# Side-chain recognition between a minibinder and a DUF600 family protein

The target is a protein of the DUF600 family, or possibly one domain of it, and its partner is a 70-residue minibinder.

Target sequence: MSFLKKSELVNVVVNEIIYVAPEDWATIVYYAERLRDEVIGIRNMNVSKCWLGKGMIPYDNSKGPPLKVSVELFDAVDELFEYSEKSGDAWSGLLLKIDDTGKYINKFYYEGTPLLDGDDNELNRRMDEFTE

Starting binder: MPYYSISKGNKRVIVKLDDDGKLVVELHNDLPLTPPVVEALKKHAKRTYGFELIVRKNGKKYEFEAYRLQ

Backbone model:
């Protein structure tokens, strides 16, 4: 069941994000890119935004990124990417918005890698897509 | 700040800033740091974090040095 498998893999990614989120998180926006290079491997980048508590206070980025580094999260996104690639659905970007009830919405992008390329305008446009 | 990684199977290198704002390179499961991989790490360290990354092989292990540009 290719549709069910993709949904399972997205859910694993969401669970790994929550596992490394700050204690009082209320909303997380997570954006990741993958780009296969046949010589180097899969090039990976991700960024996140987080809001805390009932007041939806933006995470203080001066304390570093809101999500802790996690090999498990990197691996979960890689597994989703490789499955999608083999299924003829090779995305390059994944956007997730997760609320404190555990519900989430996601979007896949198939053109360009603004995060890897340093295109801040397009990156910000993507990061804001679920916050309006 | 973004996290950056290169992976092949279960082998991975991660580039990040630590809590003190220093560049950290983590190598997992002995991903070979071939010249193209090293160049990709250096490019991203410079562009994303503003660091000059130096990678040296010391016997069987890698040593990483980084200093902030401007």
């Amino acid at each position: 069941m290719s549709f069910l498998k993709k949904s399972e893999l997205v859910n694993v990614v969401v669970n790994e994000i929550i596992y490394v989120a700050p204690e009082d998180w209320a909303t997380i926006v997570y954006y990741a890119e993958r780009l296969r290079d046949e010589v180097i491997g899969i090039r990976n980048m991700n960024v996140s935004k987080c809001w805390l508590g009932k007041g939806m206070i933006p995470y203080d980025n001066s304390k570093g990124p809101p999500l802790k580094v996690s090999v498990e999260l990197f691996d979960a996104v890689d597994e989703l990417f490789e499955y999608s690639e083999k299924s003829g659905d090779a995305w390059s970007g994944l956007l997730l918005k997760i609320d404190d009830t555990g519900k989430y919405i996601n979007k896949f992008y198939y053109e360009g890698t603004p995060l890897l390329d340093g295109d801040d305008n397009e990156l910000n446009r993507r990061m804001d897509e679920f916050t309006e | 700040m973004p996290y950056y990684s290169i992976s092949k199977g279960n082998k991975r290198v991660i580039v990040k800033l630590d809590d003190d704002g220093k560049l950290v390179v983590e190598l997992h499961n002995d991903l070979p740091l071939t010249p193209p991989v090293v160049e990709a790490l250096k490019k991203h360290a410079k562009r994303t974090y503003g660091f000059e990354l130096i990678v040296r092989k010391n016997g069987k292990k890698y040593e990483f040095e980084a200093y902030r540009l401007q």

The site centres on a strand of the target running from Ile40 to Val47. Around it lie the loop residues Val39 and Leu67 to Val69, a helical face bearing Val71, Phe74, Asp75 and Asp78, and another helical patch from Leu115 to Asp117.

All structures and outcomes described here are computed predictions, and none has been measured in an assay. Each trial applies one or more replacements to the best binder so far, called the incumbent, and is compared with it.

1. Ile14Phe, on the binder's second strand, is predicted to be damaging. The isoleucine rests against the target's Val69 and Phe74, and the phenylalanine keeps both while reaching Val71 as well. The contacts do not explain the setback, though a rigid ring may fit this hydrophobic patch less comfortably than a branched chain. The starting design remains the incumbent.

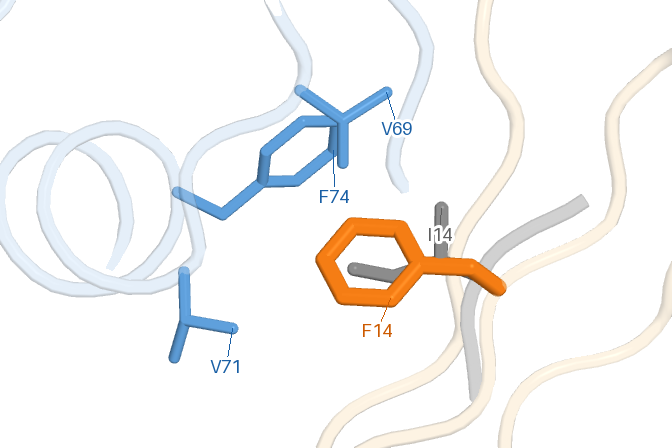
Ile14Phe beside Val69, Val71 and Phe74, with the old side chain in gray, the new one in orange and the target's residues in blue. Each close-up shows one of several predicted models, with close polar atoms joined by dashes; the description keeps to bonds found in a majority of the models.

2. Pro2Asn, Lys8His and His28Gln together are expected to reduce affinity sharply. Near the binder's N terminus, proline lies against the target's Met45 and Val47, whereas asparagine keeps only Val47. On the first strand, His8 donates its hydrogen bond to the backbone of the target's Ile40 instead of Val39. On the third, Gln28 all but lets go of the target's Val71. Polar contacts also shift elsewhere, with the binder's Ser7 losing the target's Asp78. Thinner hydrophobic cover may contribute, but no single replacement can be blamed, and all are dropped.

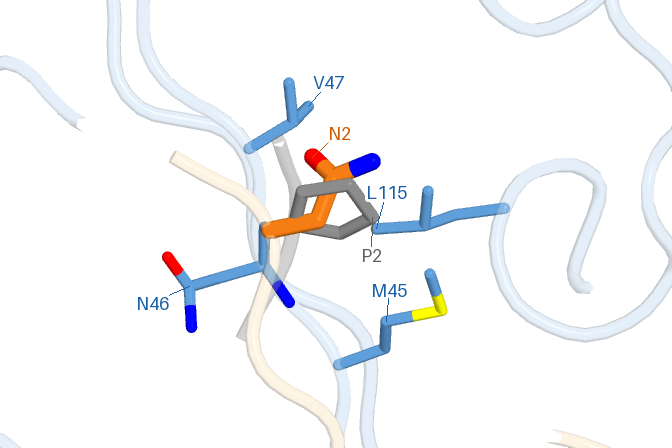
Pro2Asn with the target's Met45, Asn46, Val47 and Leu115.

3. The combination of Ser7Arg, Glu26Phe and His28Thr is predicted to be severely damaging. Ser7, on the binder's first strand, hydrogen-bonds to the target's Asp78. Arginine forms salt bridges with Asp78 and Glu82 and preserves the backbone pairing with Ile42. On the binder's third strand, Phe26 only grazes the target's Val69, as the glutamate does, and Thr28 largely withdraws from Val71. Exposed salt bridges often gain little over hydration, which may be why they cannot rescue this set. The incumbent stands.

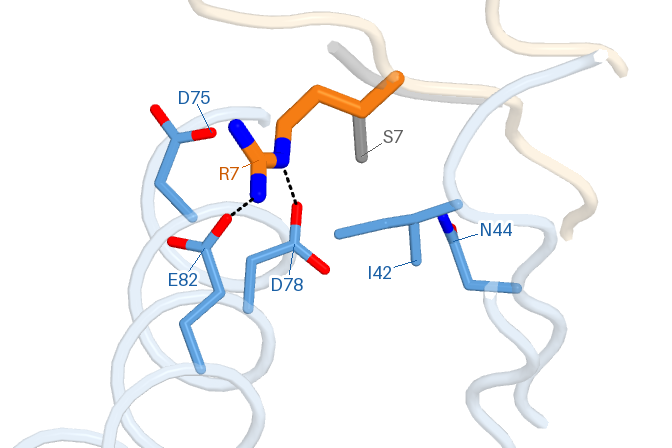
Ser7Arg with the target's Ile42, Asn44, Asp75, Asp78 and Glu82.

4. Tyr3Leu, Arg12His and Glu26Tyr are jointly expected to reduce affinity. Leucine, on the first strand, stays paired with the target's Asn46 but gives up the tyrosine's contacts with Pro65 and Lys68 and its hydrogen bond to the Leu67 backbone. On the second strand, Arg12 lies on the target's Phe74, bonds to Asn44 and forms salt bridges with Asp75 and Asp78. The shorter, mostly neutral histidine manages only a hydrogen bond to Asp75. These losses plausibly outweigh the firmer contact of Tyr26 with the target's Val69, and the set is discarded.

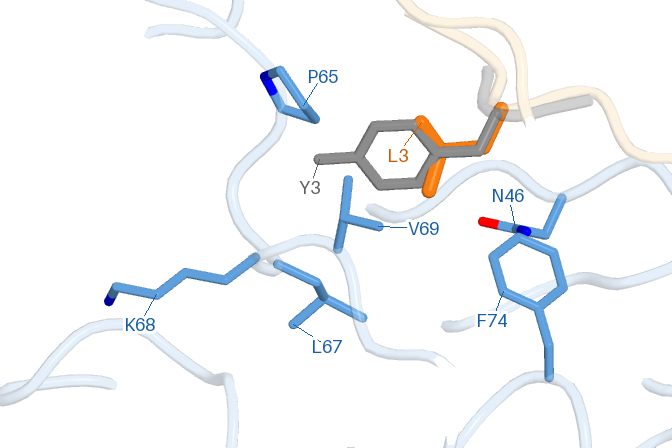
Tyr3Leu with the target's Asn46, Pro65, Leu67, Lys68, Val69 and Phe74.

5. On its own, Pro2Trp is predicted to be damaging and is not kept. Both side chains touch the target's Met45 and Val47, so the contacts offer no explanation. Proline may help by restraining the binder's backbone just before the first strand.

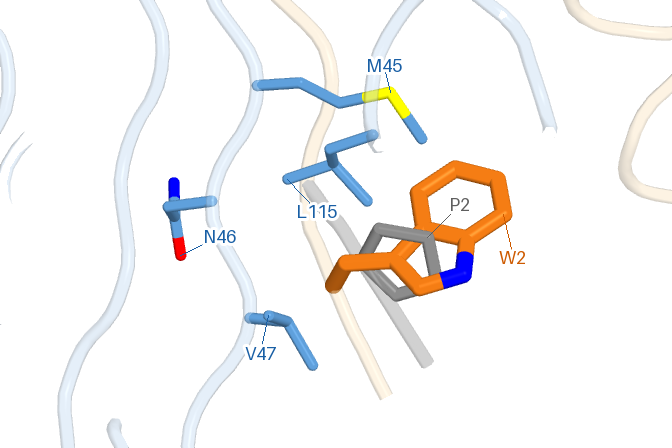
Pro2Trp with the target's Met45, Asn46, Val47 and Leu115.

6. With Ile6Val, Ile14Lys and Lys16Tyr, affinity is expected to fall steeply. In the incumbent, Ile6 of the first strand meets the target's Ile40, while Ile14 and Lys16 of the second share Val69. The variant cannot be placed on the target with confidence, so its contacts are unknown. A charge at binder position 14, facing the target's Val69 and Phe74, is a reasonable suspect, although it is not tested alone. The variant is set aside.

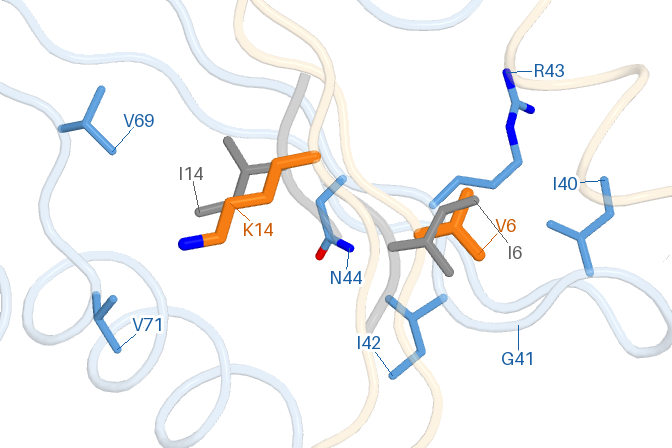
Ile6Val and Ile14Lys with the target's Ile40 to Asn44, Val69 and Val71.

7. Ser5Gln, in the middle of the first strand, is predicted to be highly damaging. Like serine, glutamine pairs with the target's Asn44 and touches Phe74, and it adds a side-chain hydrogen bond to Asn44. Its neighbours suffer, however: the binder's Tyr3 loses its bonds to the target's Asn46 and Leu67, and the binder's Arg12 loses Asn44. The longer side chain probably crowds a tight space and loosens the strand pairing. Serine stays.

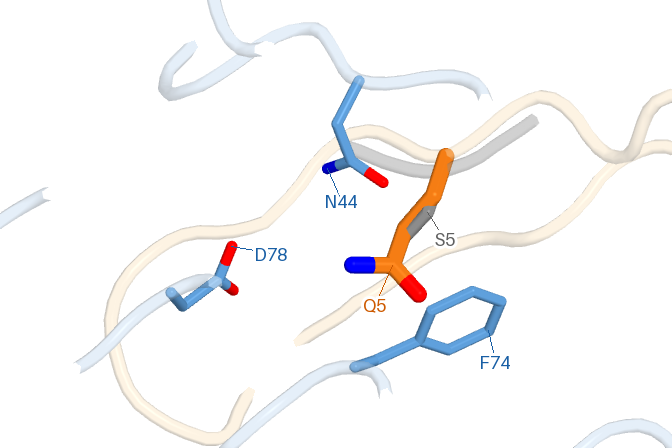
Ser5Gln with the target's Asn44, Phe74 and Asp78.

8. Ile6Met is expected to reduce affinity. Methionine retains the isoleucine's contact with the target's Ile40 and extends to Arg43, but the binder's Tyr3 slips off the target's Phe74, and its Ser5 and Arg12 each lose a contact with Asn44. Side chains branched at the β carbon favor strand geometry, so isoleucine may hold this segment in place better. It is retained.

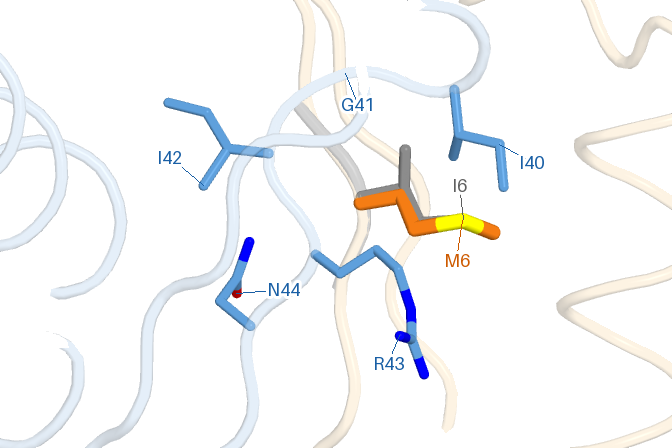
Ile6Met with the target's strand from Ile40 to Asn44.

9. Tyr3Gln is predicted to be advantageous, and the variant becomes the incumbent. Glutamine preserves the backbone pairing with the target's Asn46, the contact with Val69 and the hydrogen bond to the Leu67 backbone, while giving up Pro65, Lys68 and Phe74. The aromatic ring thus seems dispensable. A slimmer side chain may reach the loop backbone more easily, and its amide can donate a bond that the leucine of trial 4 cannot.

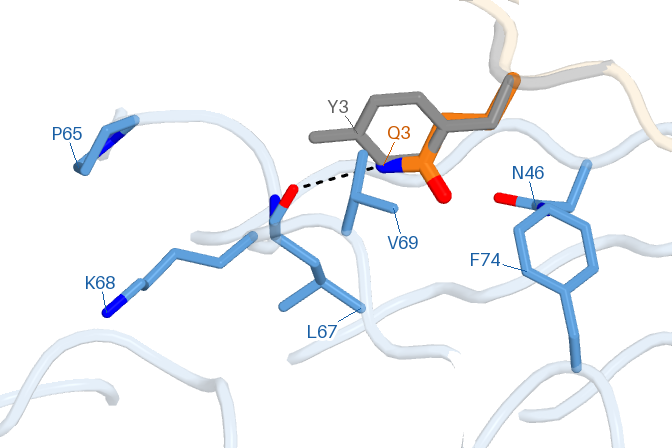
Tyr3Gln with the target's Asn46, Pro65, Leu67, Lys68, Val69 and Phe74.

10. Lys8Arg, at the end of the first strand, is predicted to be tolerated, without a gain that would displace the incumbent. Lysine hydrogen-bonds to the backbone of the target's Val39 and lies along Ile40 and Gly41. Arginine keeps only Ile40, which suggests that the other contacts contribute little.

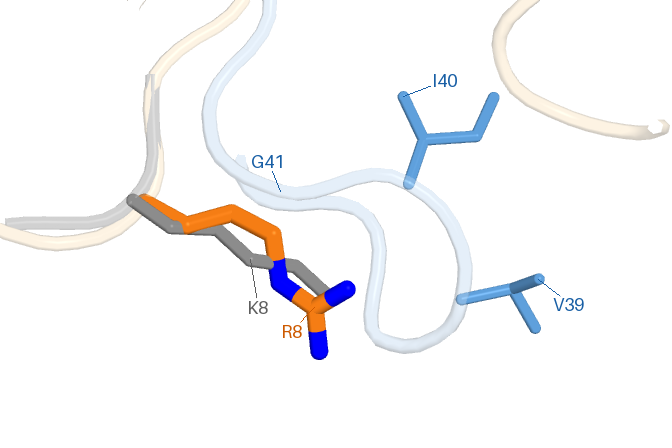
Lys8Arg with the target's Val39, Ile40 and Gly41.

11. Taken together, Gln3Tyr, Tyr4Phe and Pro36Ala are expected to reduce affinity. The restored tyrosine makes the same contacts as the glutamine, and Phe4 occupies the place of Tyr4 against the target's Met45 and Leu116. In the binder's helix, Pro36 rests on the target's Val39, whereas alanine only brushes Val39 and Ile40. Undoing trial 9 probably accounts for some of the cost, and the smaller alanine may add to it. None is adopted.

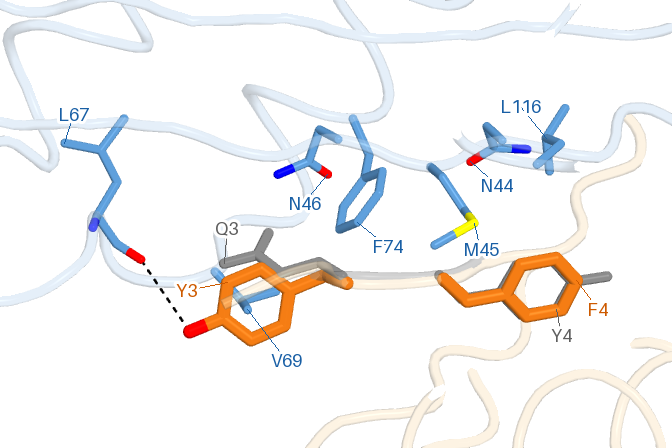
Gln3Tyr and Tyr4Phe with the target's Asn44 to Asn46, Leu67, Val69, Phe74 and Leu116.

12. His44Arg, in the binder's helix, is expected to enhance affinity and is carried forward. Histidine touches only the target's Met45. Arginine also lies against Leu116 and hydrogen-bonds to its backbone, a bond that the binder's Arg47 now gives up. A long aliphatic stem ending in a donor appears to suit this patch well enough to offset the nearby positive charge of the target's Arg43.

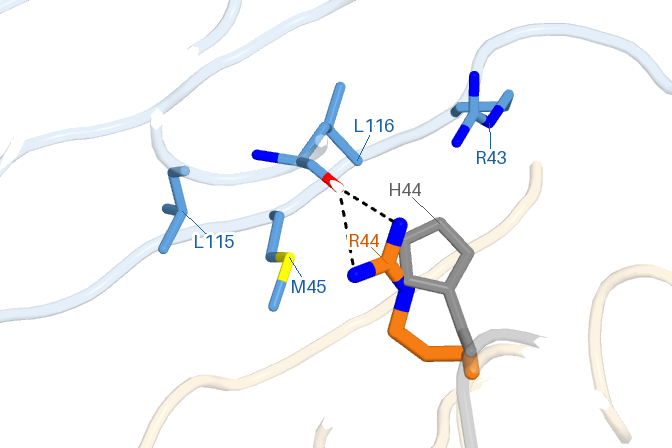
His44Arg with the target's Arg43, Met45, Leu115 and Leu116.

13. For His28Tyr, on the third strand, the prediction is essentially no change. Either ring covers the target's Val71, unlike the glutamine and threonine tried earlier, and a hydrogen bond from the binder's Ser5 to the target's Asn44 lapses at no evident cost. The incumbent keeps its histidine.

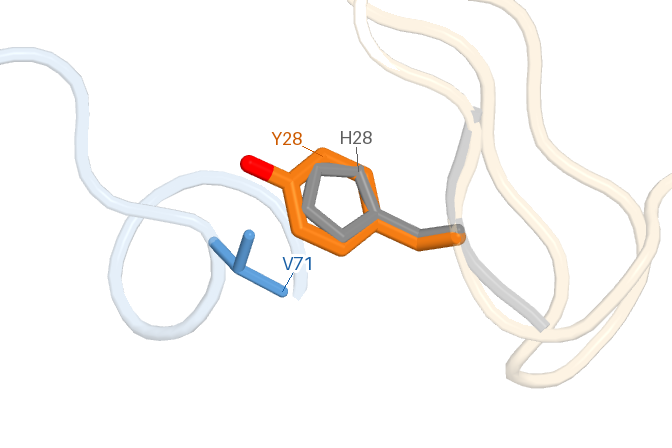
His28Tyr with the target's Val71.

14. Lys8Arg, tried now alongside the binder's Arg44, is again predicted to be tolerated. As before, arginine keeps the target's Ile40 and releases Val39 and Gly41. The result reinforces the view that this position has some latitude, and lysine remains.

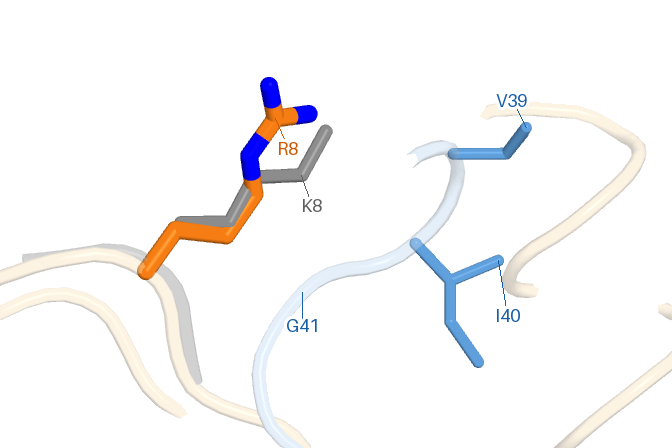
Lys8Arg with the target's Val39, Ile40 and Gly41.

15. Tyr49Phe, in the binder's helix, is expected to leave affinity about where it is. Neither residue makes lasting contact with the target, so the hydroxyl has no apparent role in recognition. The replacement is not taken up.

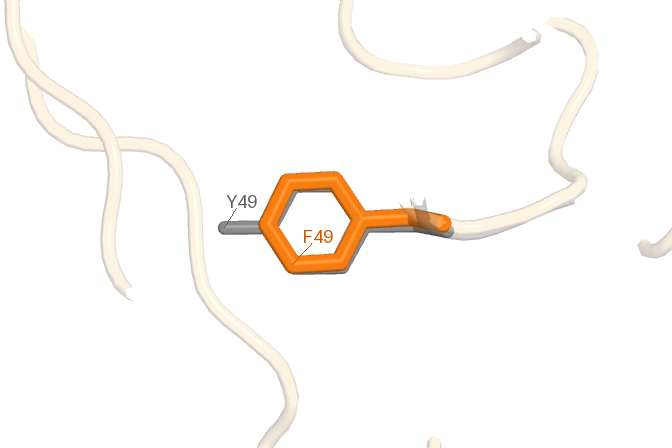
Tyr49Phe, with no target residue close enough to be drawn.

16. Tyr4Phe, His28Tyr and Phe51Tyr are predicted to be neutral as a group, and the incumbent is unchanged. Phe4 keeps the target's Met45 and Leu116, Tyr28 keeps Val71, and position 51, on the binder's fourth strand, has no steady contact in either form. At binder position 4, the ring seems to matter more than the hydroxyl.

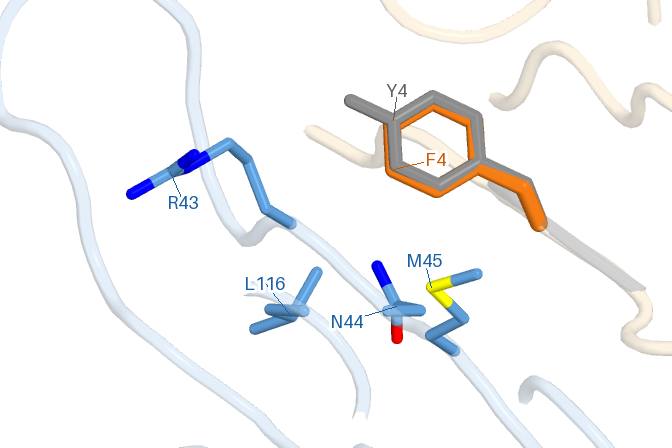
Tyr4Phe with the target's Arg43, Asn44, Met45 and Leu116.

17. Lys16Tyr, His28Tyr and Val37Ile are together predicted to be advantageous, and all are adopted. Each keeps its partner on the target: Tyr16 meets Val69, Tyr28 meets Val71, and Ile37, in the binder's helix, meets Ile40. The binder's Gln3 also gains the target's Phe74, and its Ile14 gains Val71. Larger nonpolar surfaces probably close the interface more snugly. His28Tyr alone is neutral, but the credit cannot be assigned further. The presence of Tyr16 here also makes it a less likely cause of the loss in trial 6.

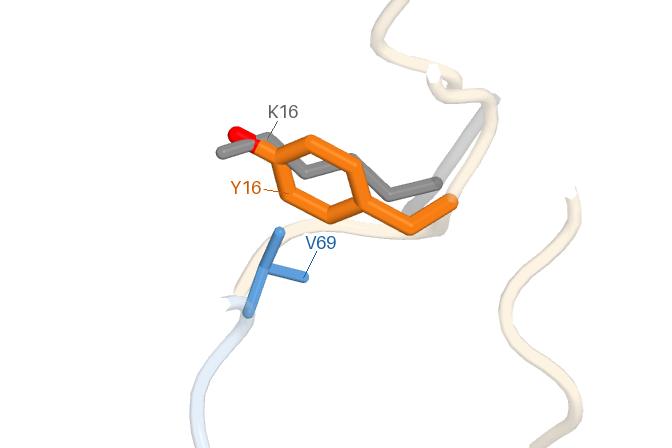
Lys16Tyr with the target's Val69.

The best design overall is that of trial 17, which carries Tyr3Gln, Lys16Tyr, His28Tyr, Val37Ile and His44Arg. Its modelled interface is confident, and it is predicted to be a large improvement on the starting binder.

Final binder: MPQYSISKGNKRVIVYLDDDGKLVVELYNDLPLTPPIVEALKKRAKRTYGFELIVRKNGKKYEFEAYRLQ

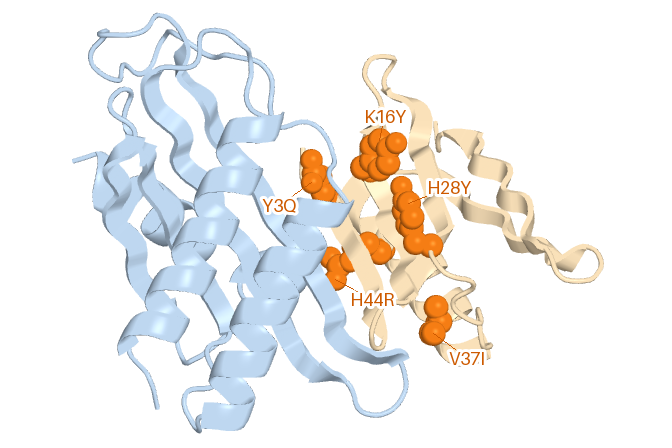
The whole final complex, with the target in pale blue, the binder in pale orange and the side chains that differ from the start as orange spheres.

The predictions favor a binder whose first strand pairs, through positions 3, 5 and 7, with the backbone of the target's Asn46, Asn44 and Ile42. Along that stretch of the binder they prefer proline at 2, glutamine at 3, a small serine at 5 and isoleucine at 6. Position 4 appears to accept tyrosine or phenylalanine, and position 8 takes lysine or arginine. Ser7 and Arg12 serve the target's acidic Asp75 and Asp78 region, although both are only ever replaced in combination.

For the target's Val69, Val71 and Phe74, the favored arrangement is isoleucine at binder position 14, flanked by rings at 16 and 28. From the binder's helix, Pro36 and Ile37 cover the target's Val39 and Ile40, while Arg44 reaches across Met45 to the Leu116 backbone.

The predictions argue against bulk at binder positions 2 and 5, methionine at 6 and phenylalanine at 14. More tentatively, they discourage a charge at 14 and non-aromatic polar residues at 28. On this target, an added contact is not enough to raise predicted affinity, especially when it disturbs the paired strand.